# Mutating a nanobody against a phage gp6-like head-tail connector protein

The target, a phage gp6-like head-tail connector protein from Aquitalea (possibly one domain of it): MAAILMLDEIKQQCRIEPDQTEEDDLLQQMEAAAVRACEDKIGGPLLHTPRQLVLSRWPLQGFLLLPTPNAFQVDRVEILQQGVMQEWTSWSARAEPESNALYLYCRQAWPLVDQDSDAIRIRYQAGLAASGEGVPEAVRQWLRFRVATYYQYREQFVSGNVANLGTALVDSLLHAYQFQEVVL

The starting nanobody: QVQLQESGGGLVQPGGSLTLSCAASGYTFSKYAMGWFRQAPGKENEGVAAILSNGSSTTYADSVKGRFTISRDNAKDTVYLRMNSLKPEDTAIYYCASLELIDGGDFKVKYWGQGTQVTVSS

In silico complex, binder last:
């Protein structure tokens, strides 16, 4: 897995001398844990990652919300017809930047598919950036703060509820990259 | 008895500066992260800035980043918020808070301060 934060940047955040390497593996593990926590809170990947959605049927309405925040491109739609998976191309996709959503639309009507749990496969891309350097600065700041938190408090955890004002302060940096309800 | 006492609020013109202080007593200040929060009239309480216990790392709300600076002096058990380039939308009651780390690396407020009013108007 490509790291989002470089070790030098982590060391600067944690006030560790650049040439001190005794904790490099630990810092990389903490960075990986911070990235996983960030992706869990956003609901999607930070780096551009291919995703697949498998459905047994189309929705009743003429559009389909892809289930990953910050999805940005549909690559391929395949459907099962008469026992054969075939590419289907009479679709369009539309991003809704304000909600961080990507919708798939049929141009005329959804095609008929065989009755199968895997009748529809949609391959799409989701994520915030092609590389760690391209990840938005607010998210990078969140990650740096989380790694520093792990480093400084690694023996000092207390149980508690997740939803509270202290959590909201730090997590406000991630708000722009989560699914949003659309305001009319 | 745990006590967080804010000071330094007041009236200031747009573009002006203020520094808030929060003096802590009754607990081991240096073991806890600290945060500043604010509540504007008719609005929800929002986080402004946080700082880890040794002062090594800080974070800020997007609306104040580049204008506000949080710092702490563990020898004086005090946390500060330096506010520059103040705007009318920064008008609020400002609270300091002691933050307790919970499982997974998130924080909760353990102790609240009393609040200090900051008013930015011409």
């Amino acid at each position: 897995m490509a790291a989002i934060l470089m070790l030098d940047e982590i060391k600067q955040q944690c006030r560790i001398e650049p040439d001190q390497t005794e904790e490099d593996d630990l810092l990389q593990q903490m960075e990986a844990a911070a990235v996983r926590a960030c992706e869990d809170k956003i609901g999607g990947p930070l780096l551009h990652t291919p995703r697949q959605l498998v459905l047994s049927r189309w929705p009743l309405q003429g559009f389909l919300l892809l289930p990953t925040p910050n999805a940005f491109q549909v690559d391929r739609v395949e459907i099962l017809q008469q026992g054969v998976m075939q590419e289907w191309t009479s679709w369009s996709a539309r991003a809704e930047p304000e909600s961080n959503a990507l919708y798939l639309y049929c141009r005329q009507a959804w095609p008929l598919v065989d009755q199968d749990s895997d009748a529809i496969r949609i391959r799409y891309q989701a994520g915030l950036a092609a590389s760690g350097e391209g990840v938005p600065e607010a998210v990078r700041q969140w990650l740096r703060f989380r790694v520093a938190t792990y480093y400084q408090y690694r023996e000092q955890f207390v149980s508690g509820n997740v939803a509270n004002l202290g959590t909201a302060l730090v997590d406000s940096l991630l708000h722009a990259y989560q699914f949003q309800e659309v305001v009319l | 008895q745990v006590q967080l006492q804010e000071s330094g609020g007041g009236l200031v013109q747009p573009g002006g500066s203020l520094t808030l202080s929060c003096a802590a007593s009754g607990y081991t200040f240096s073991k806890y992260a600290m945060g500043w929060f604010r509540q504007a009239p008719g609005k929800e309480n929002e986080g402004v800035a946080a700082i880890l216990s040794n002062g090594s790392s800080t974070t800020y709300a997007d609306s104040v980043k580049g204008r506000f600076t949080i710092s702490r002096d563990n020898a004086k058990d005090t946390v500060y918020l330096r506010m520059n380039s103040l705007k009318p939308e920064d008008t609020a009651i400002y609270y300091c808070a002691s933050l307790e780390l919970i499982d997974g690396g998130d924080f909760k407020v353990k102790y609240w301060g009393q609040g200090t009013q900051v008013t930015v108007s011409s």

The site spans helical target residues, including F145, R146, Y153 and L169, and loop residues such as R15, F157 and V158. The nanobody meets it with CDR2, CDR3 and part of its framework. Numbering runs sequentially along each chain, without an antibody scheme.

Every structure and every effect on binding here is computed, not measured. Each mutant is built from and compared with the parent sequence, the best nanobody so far.

## L52N, S53Y and I102V

This triple mutant is predicted to destabilize the complex severely. In the parent's CDR2, L52 rests against the target's F145, A148 and Y153, and S53 hydrogen-bonds to its Q152 and Y153. CDR3's I102 touches target G160. The mutant cannot be placed reliably, though a polar group at 52 or a bulky ring at 53 could plausibly disturb this fit.

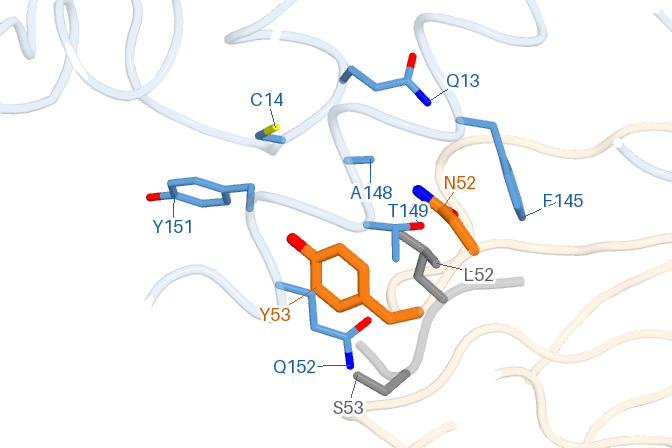
S53Y and L52N near target F145, A148 and Q152, with old side chains gray, new ones orange and target residues blue. These views use one predicted model apiece and draw its polar contacts as dashes; the text follows the consensus of the predictions, so the two can differ.

## L52G and L101D

Together, L52G and L101D are predicted to destabilize the complex greatly. CDR3's L101 normally lies against the target's T149, Y153 and F157. The new arrangement is uncertain, but glycine removes one hydrophobic side chain and aspartate replaces another with a charge, so either could be costly.

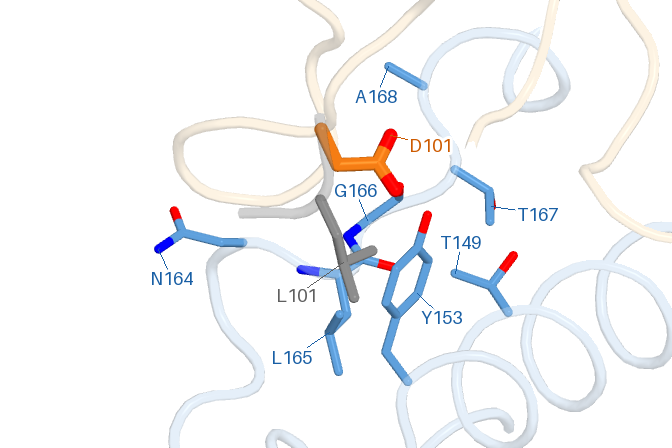
L101D with target T149, Y153 and residues N164 to A168.

## S56T and D106L

The prediction for this pair is a less stable complex. CDR2's S56 touches target R15, while CDR3's D106 forms salt bridges with target K41 and R146. Leucine cannot make those bridges, a possible explanation, although no dependable structure emerges and S56T may contribute.

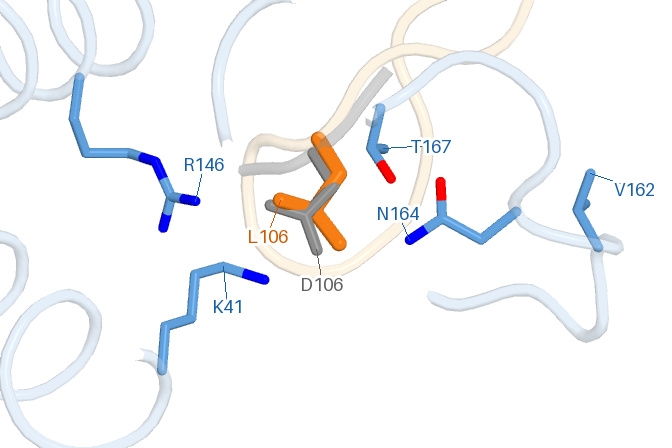
D106L with target K41, R146 and T167.

## T59V and L101V

These two valines are predicted to stabilize the complex. In CDR2, T59V gives up a hydrogen bond to target Q141, keeps contact with F145 and reaches L173. Replacing a hydroxyl with a methyl probably suits those nonpolar neighbors. V101 preserves leucine's contacts, including a backbone hydrogen bond with target V158.

Elsewhere, the backbones of nanobody S53 and N54 gain hydrogen bonds to target Q152, and framework K65 no longer sits near the like-charged target R144. Neither mutation can take sole credit, and both enter the parent sequence.

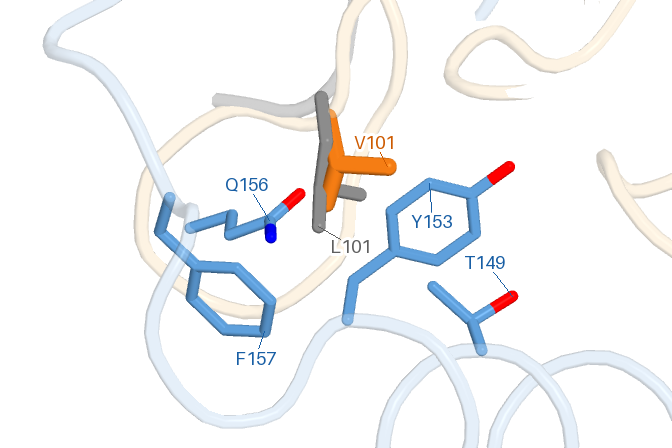
L101V with target T149, Y153, Q156 and F157.

## K31F and I102W

A large predicted destabilization follows K31F and I102W. CDR1's K31 only grazes target Y153, while I102 lies along the target's V158 to G160. Tryptophan might crowd that loop, but without a trustworthy model the cause stays open.

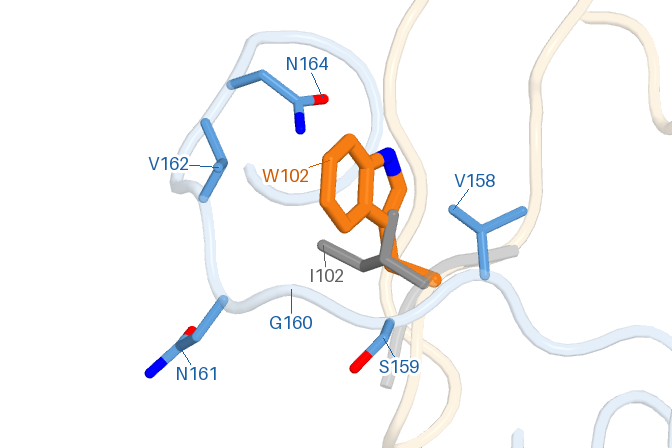
I102W beside the target loop from V158 to V162.

## D106L

On its own, D106L is predicted to destabilize the complex sharply. Its binding geometry is unresolved, but here the loss belongs to one position. The aspartate's salt bridges to target K41 and R146 apparently outweigh any repulsion from nearby target D171.

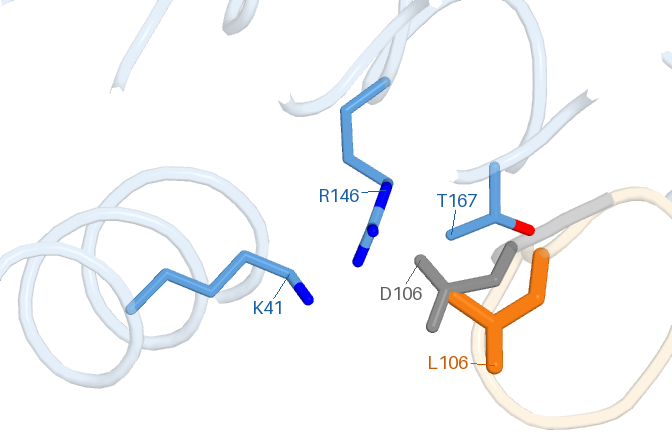
D106L with target K41, R146 and T167.

## S53A and G105L

Combining S53A with G105L is predicted to leave the complex far less stable. Alanine lacks the hydroxyl that bonds to target Q152 and Y153. CDR3's G105 skims the target's R146, T149, Y150 and F157, where leucine may not fit. Both explanations are tentative, since the mutant has no reliable placement.

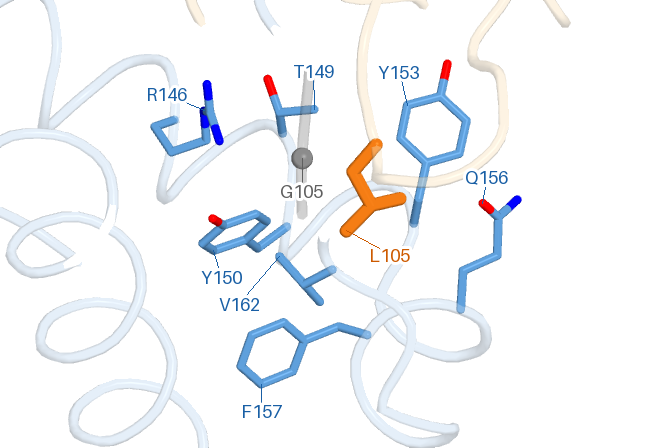
G105L among target R146, T149, Y150 and F157.

## D103E

Predicted stability is essentially unchanged by D103E. Both versions of this CDR3 residue bond backbone to backbone with target V158, which probably explains why a longer side chain matters little. The parent keeps D103.

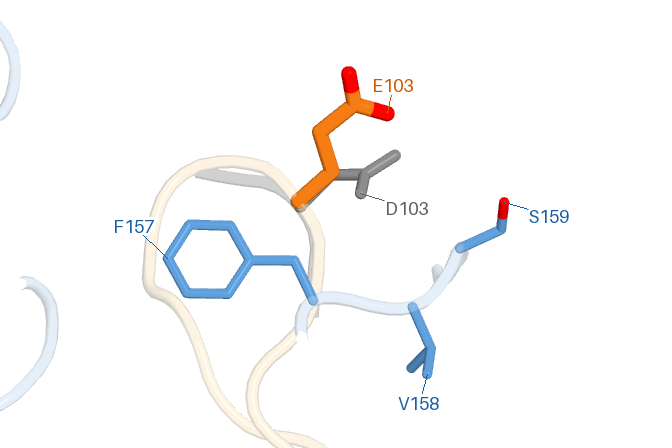
D103E beside target F157, V158 and S159.

## A50L

A50L is predicted to stabilize the complex. This CDR2 alanine hardly reaches the target's F145 and L169, whereas leucine contacts both, along with G166. Nanobody V59 also gains contact with L169. Filling this hydrophobic space seems to outweigh a lost backbone hydrogen bond between nanobody F107 and target T167. L50 joins the parent sequence.

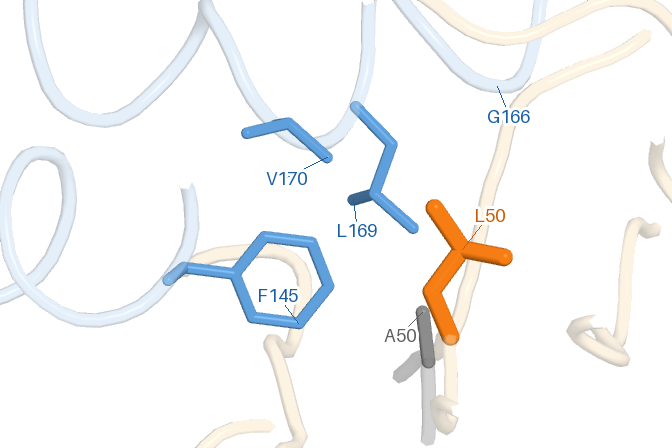
A50L with target F145, G166, L169 and V170.

## S57T and D106R

The complex is predicted to be strongly destabilized by S57T with D106R. CDR2's T57 retains contact with target F145, adds A148 and now bonds to the backbone of Q13. R106 bonds to target G160's backbone but forfeits the salt bridges, and neighboring F107 loses contact with target G166 and V170. Charge reversal is the likelier cause, though it is not isolated.

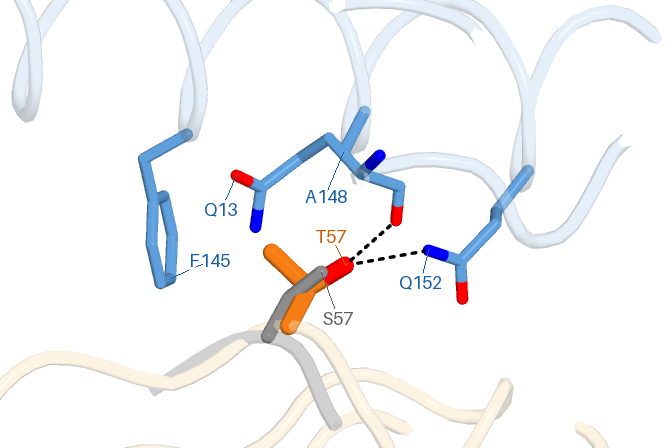
S57T with target Q13, F145, A148 and Q152.

## L52I, V59L and I102K

These three mutations are predicted to destabilize the complex markedly. In the parent, L52 nestles among target residues from F145 to Y153, V59 meets F145, L169 and L173, and I102 lies on the V158 loop. Altered shape at 52 or 59, or the new charge at 102, could be responsible, but the model is too uncertain to say.

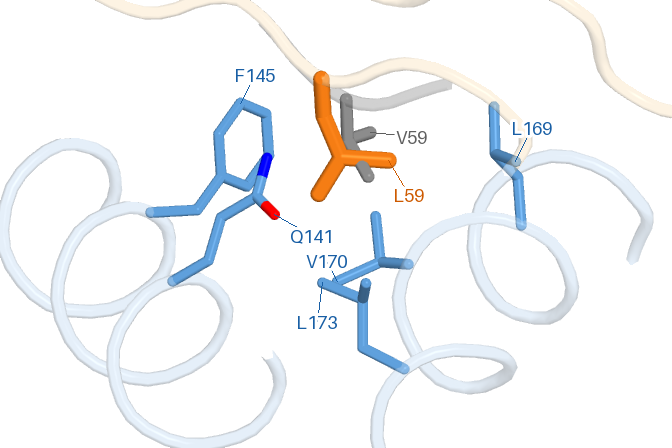
V59L with target F145, L169, V170 and L173.

## N54D, S56K and D103E

This combination is predicted to stabilize the complex. CDR2's D54 keeps its hydrogen bonds to target Q152 but loses a backbone bond to R15. K56 touches R15 as serine did, now bringing like charges together, and E103 keeps the backbone bond to target V158.

These contacts do not explain the gain. The earlier neutral result for D103E points toward the CDR2 pair, without proving it. All three carry forward.

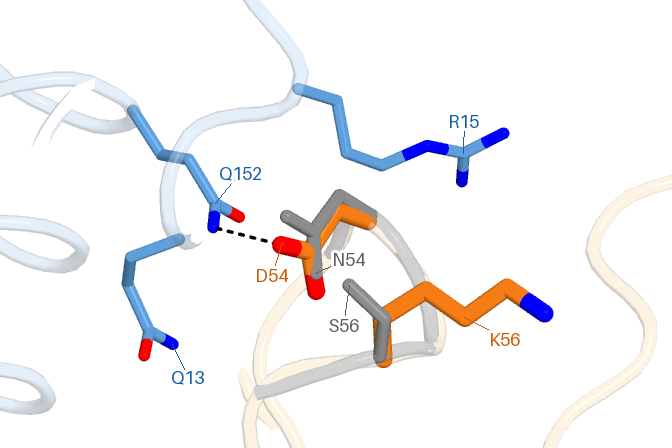
N54D and S56K with target Q13, R15 and Q152.

## L50A

Returning to alanine with L50A is predicted to destabilize the complex. Contacts with target F145 and G166 disappear, leaving only a brush with L169. This supports the idea that leucine fills useful space, and L50 stays.

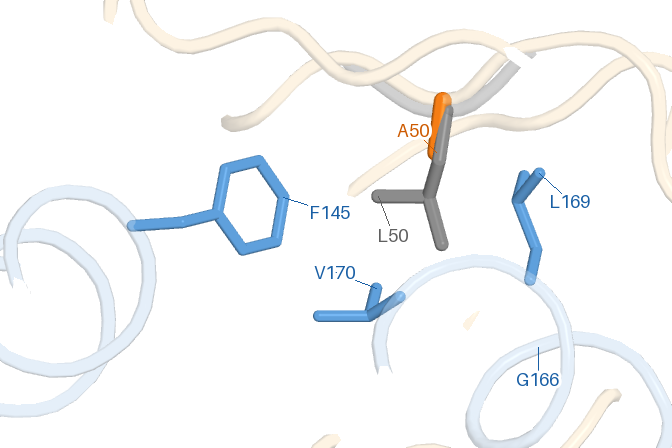
L50A with target F145, G166, L169 and V170.

## L50G, L52F and D106Q

Here the prediction is a much less stable complex. Glycine removes the side chain touching target F145 and G166, phenylalanine adds bulk beside Y153, and glutamine removes the charge facing K41 and R146. With no credible bound structure, their effects cannot be separated.

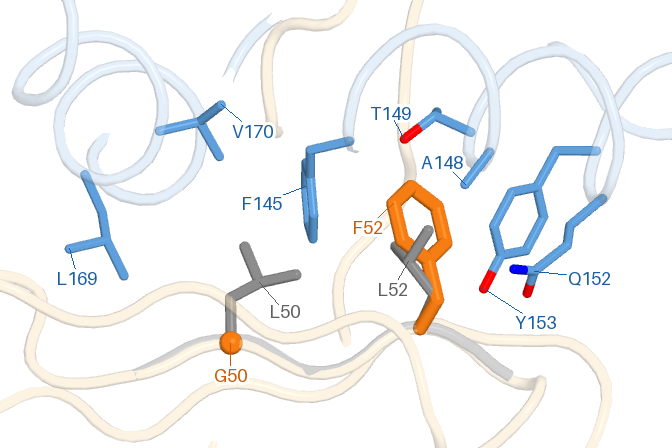
L52F and L50G, laid onto the earlier design's pose, with target F145, Y153 and L169.

## L50W and F107L

L50W with F107L is predicted to destabilize the complex substantially. W50 keeps target F145 and trades G166 for L169 and V170. In CDR3, L107 loses phenylalanine's contacts with target T149, G166 and V170, plus a backbone bond to N164. Framework F37 and W112 also lose contact with target G166 and L165, respectively. An oversized residue at 50, an undersized one at 107, or both may disrupt the packing.

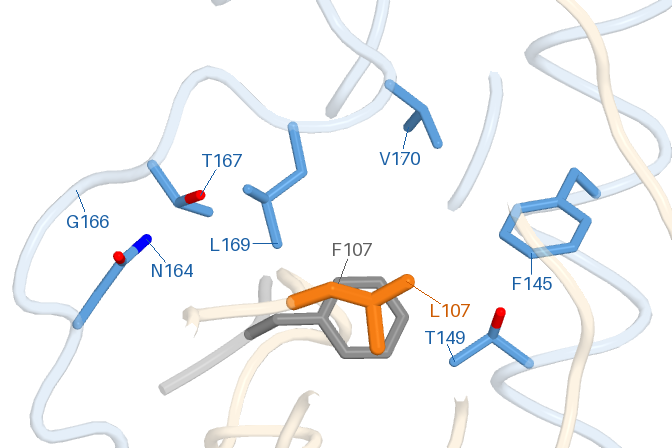
F107L with target F145, T149, G166 and V170.

## K56D and D106Y

The pair K56D and D106Y is predicted to destabilize the complex. D56 turns a like-charge encounter with target R15 into a salt bridge. Y106 touches target K41, V162 and T167, but loses the bridges to K41 and R146. That loss may outweigh the new bridge, although K56D is not tested alone.

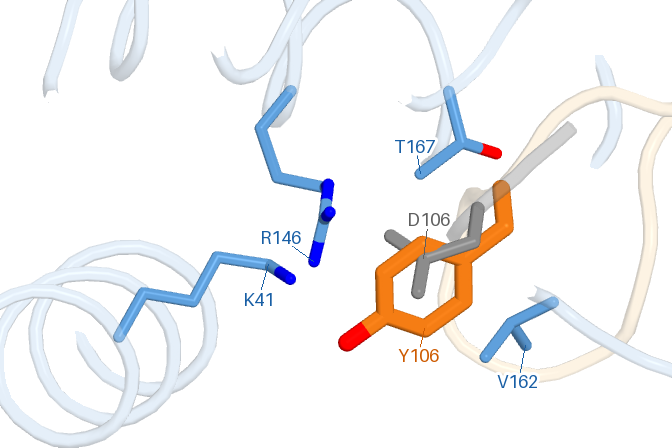
D106Y with target K41, R146, V162 and T167.

## The resulting nanobody

The best design carries A50L, N54D, S56K, T59V, L101V and D103E. It is predicted to form a far more stable complex than the starting nanobody, with a confidently modelled interface.

Its sequence: QVQLQESGGGLVQPGGSLTLSCAASGYTFSKYAMGWFRQAPGKENEGVALILSDGKSTVYADSVKGRFTISRDNAKDTVYLRMNSLKPEDTAIYYCASLEVIEGGDFKVKYWGQGTQVTVSS

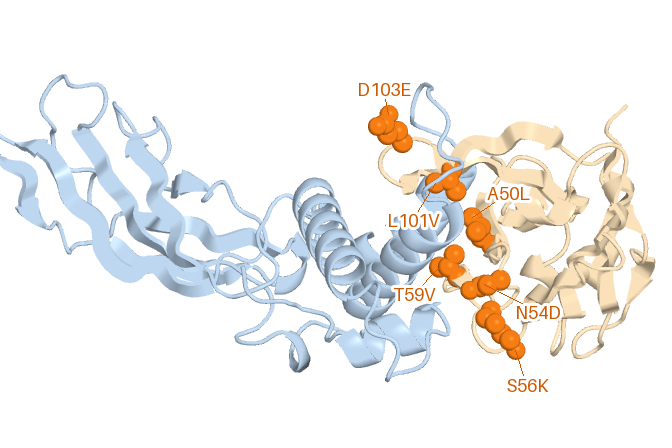
The final complex, with the target pale blue, the nanobody pale orange and side chains that differ from the start as orange spheres.

## What this target wants from a binder

The predictions favor well-fitted hydrophobic side chains around the target's F145. Leucine at nanobody position 50 has the clearest support, beating alanine in both directions. L52, V59 and F107 surround the same patch, V101 meets the target's Y153 and F157, and framework F37 and W112 cover its L165.

Among polar contacts, they favor aspartate at 106, facing the target's K41 and R146. Every mutant replacing it fares worse. Nanobody S53 and D54 supply hydrogen bonds around target Q152, and S57 bonds to Q13. Positions 101 and 103 hold target V158 through their backbones, and 103 accepts either acidic residue.

The modelling argues against removing the charge at 106 or shrinking L50. More tentatively, since these changes come only in combinations, it discourages replacing L52, S53, I102 or F107, putting a charge at 101, or adding bulk at G105.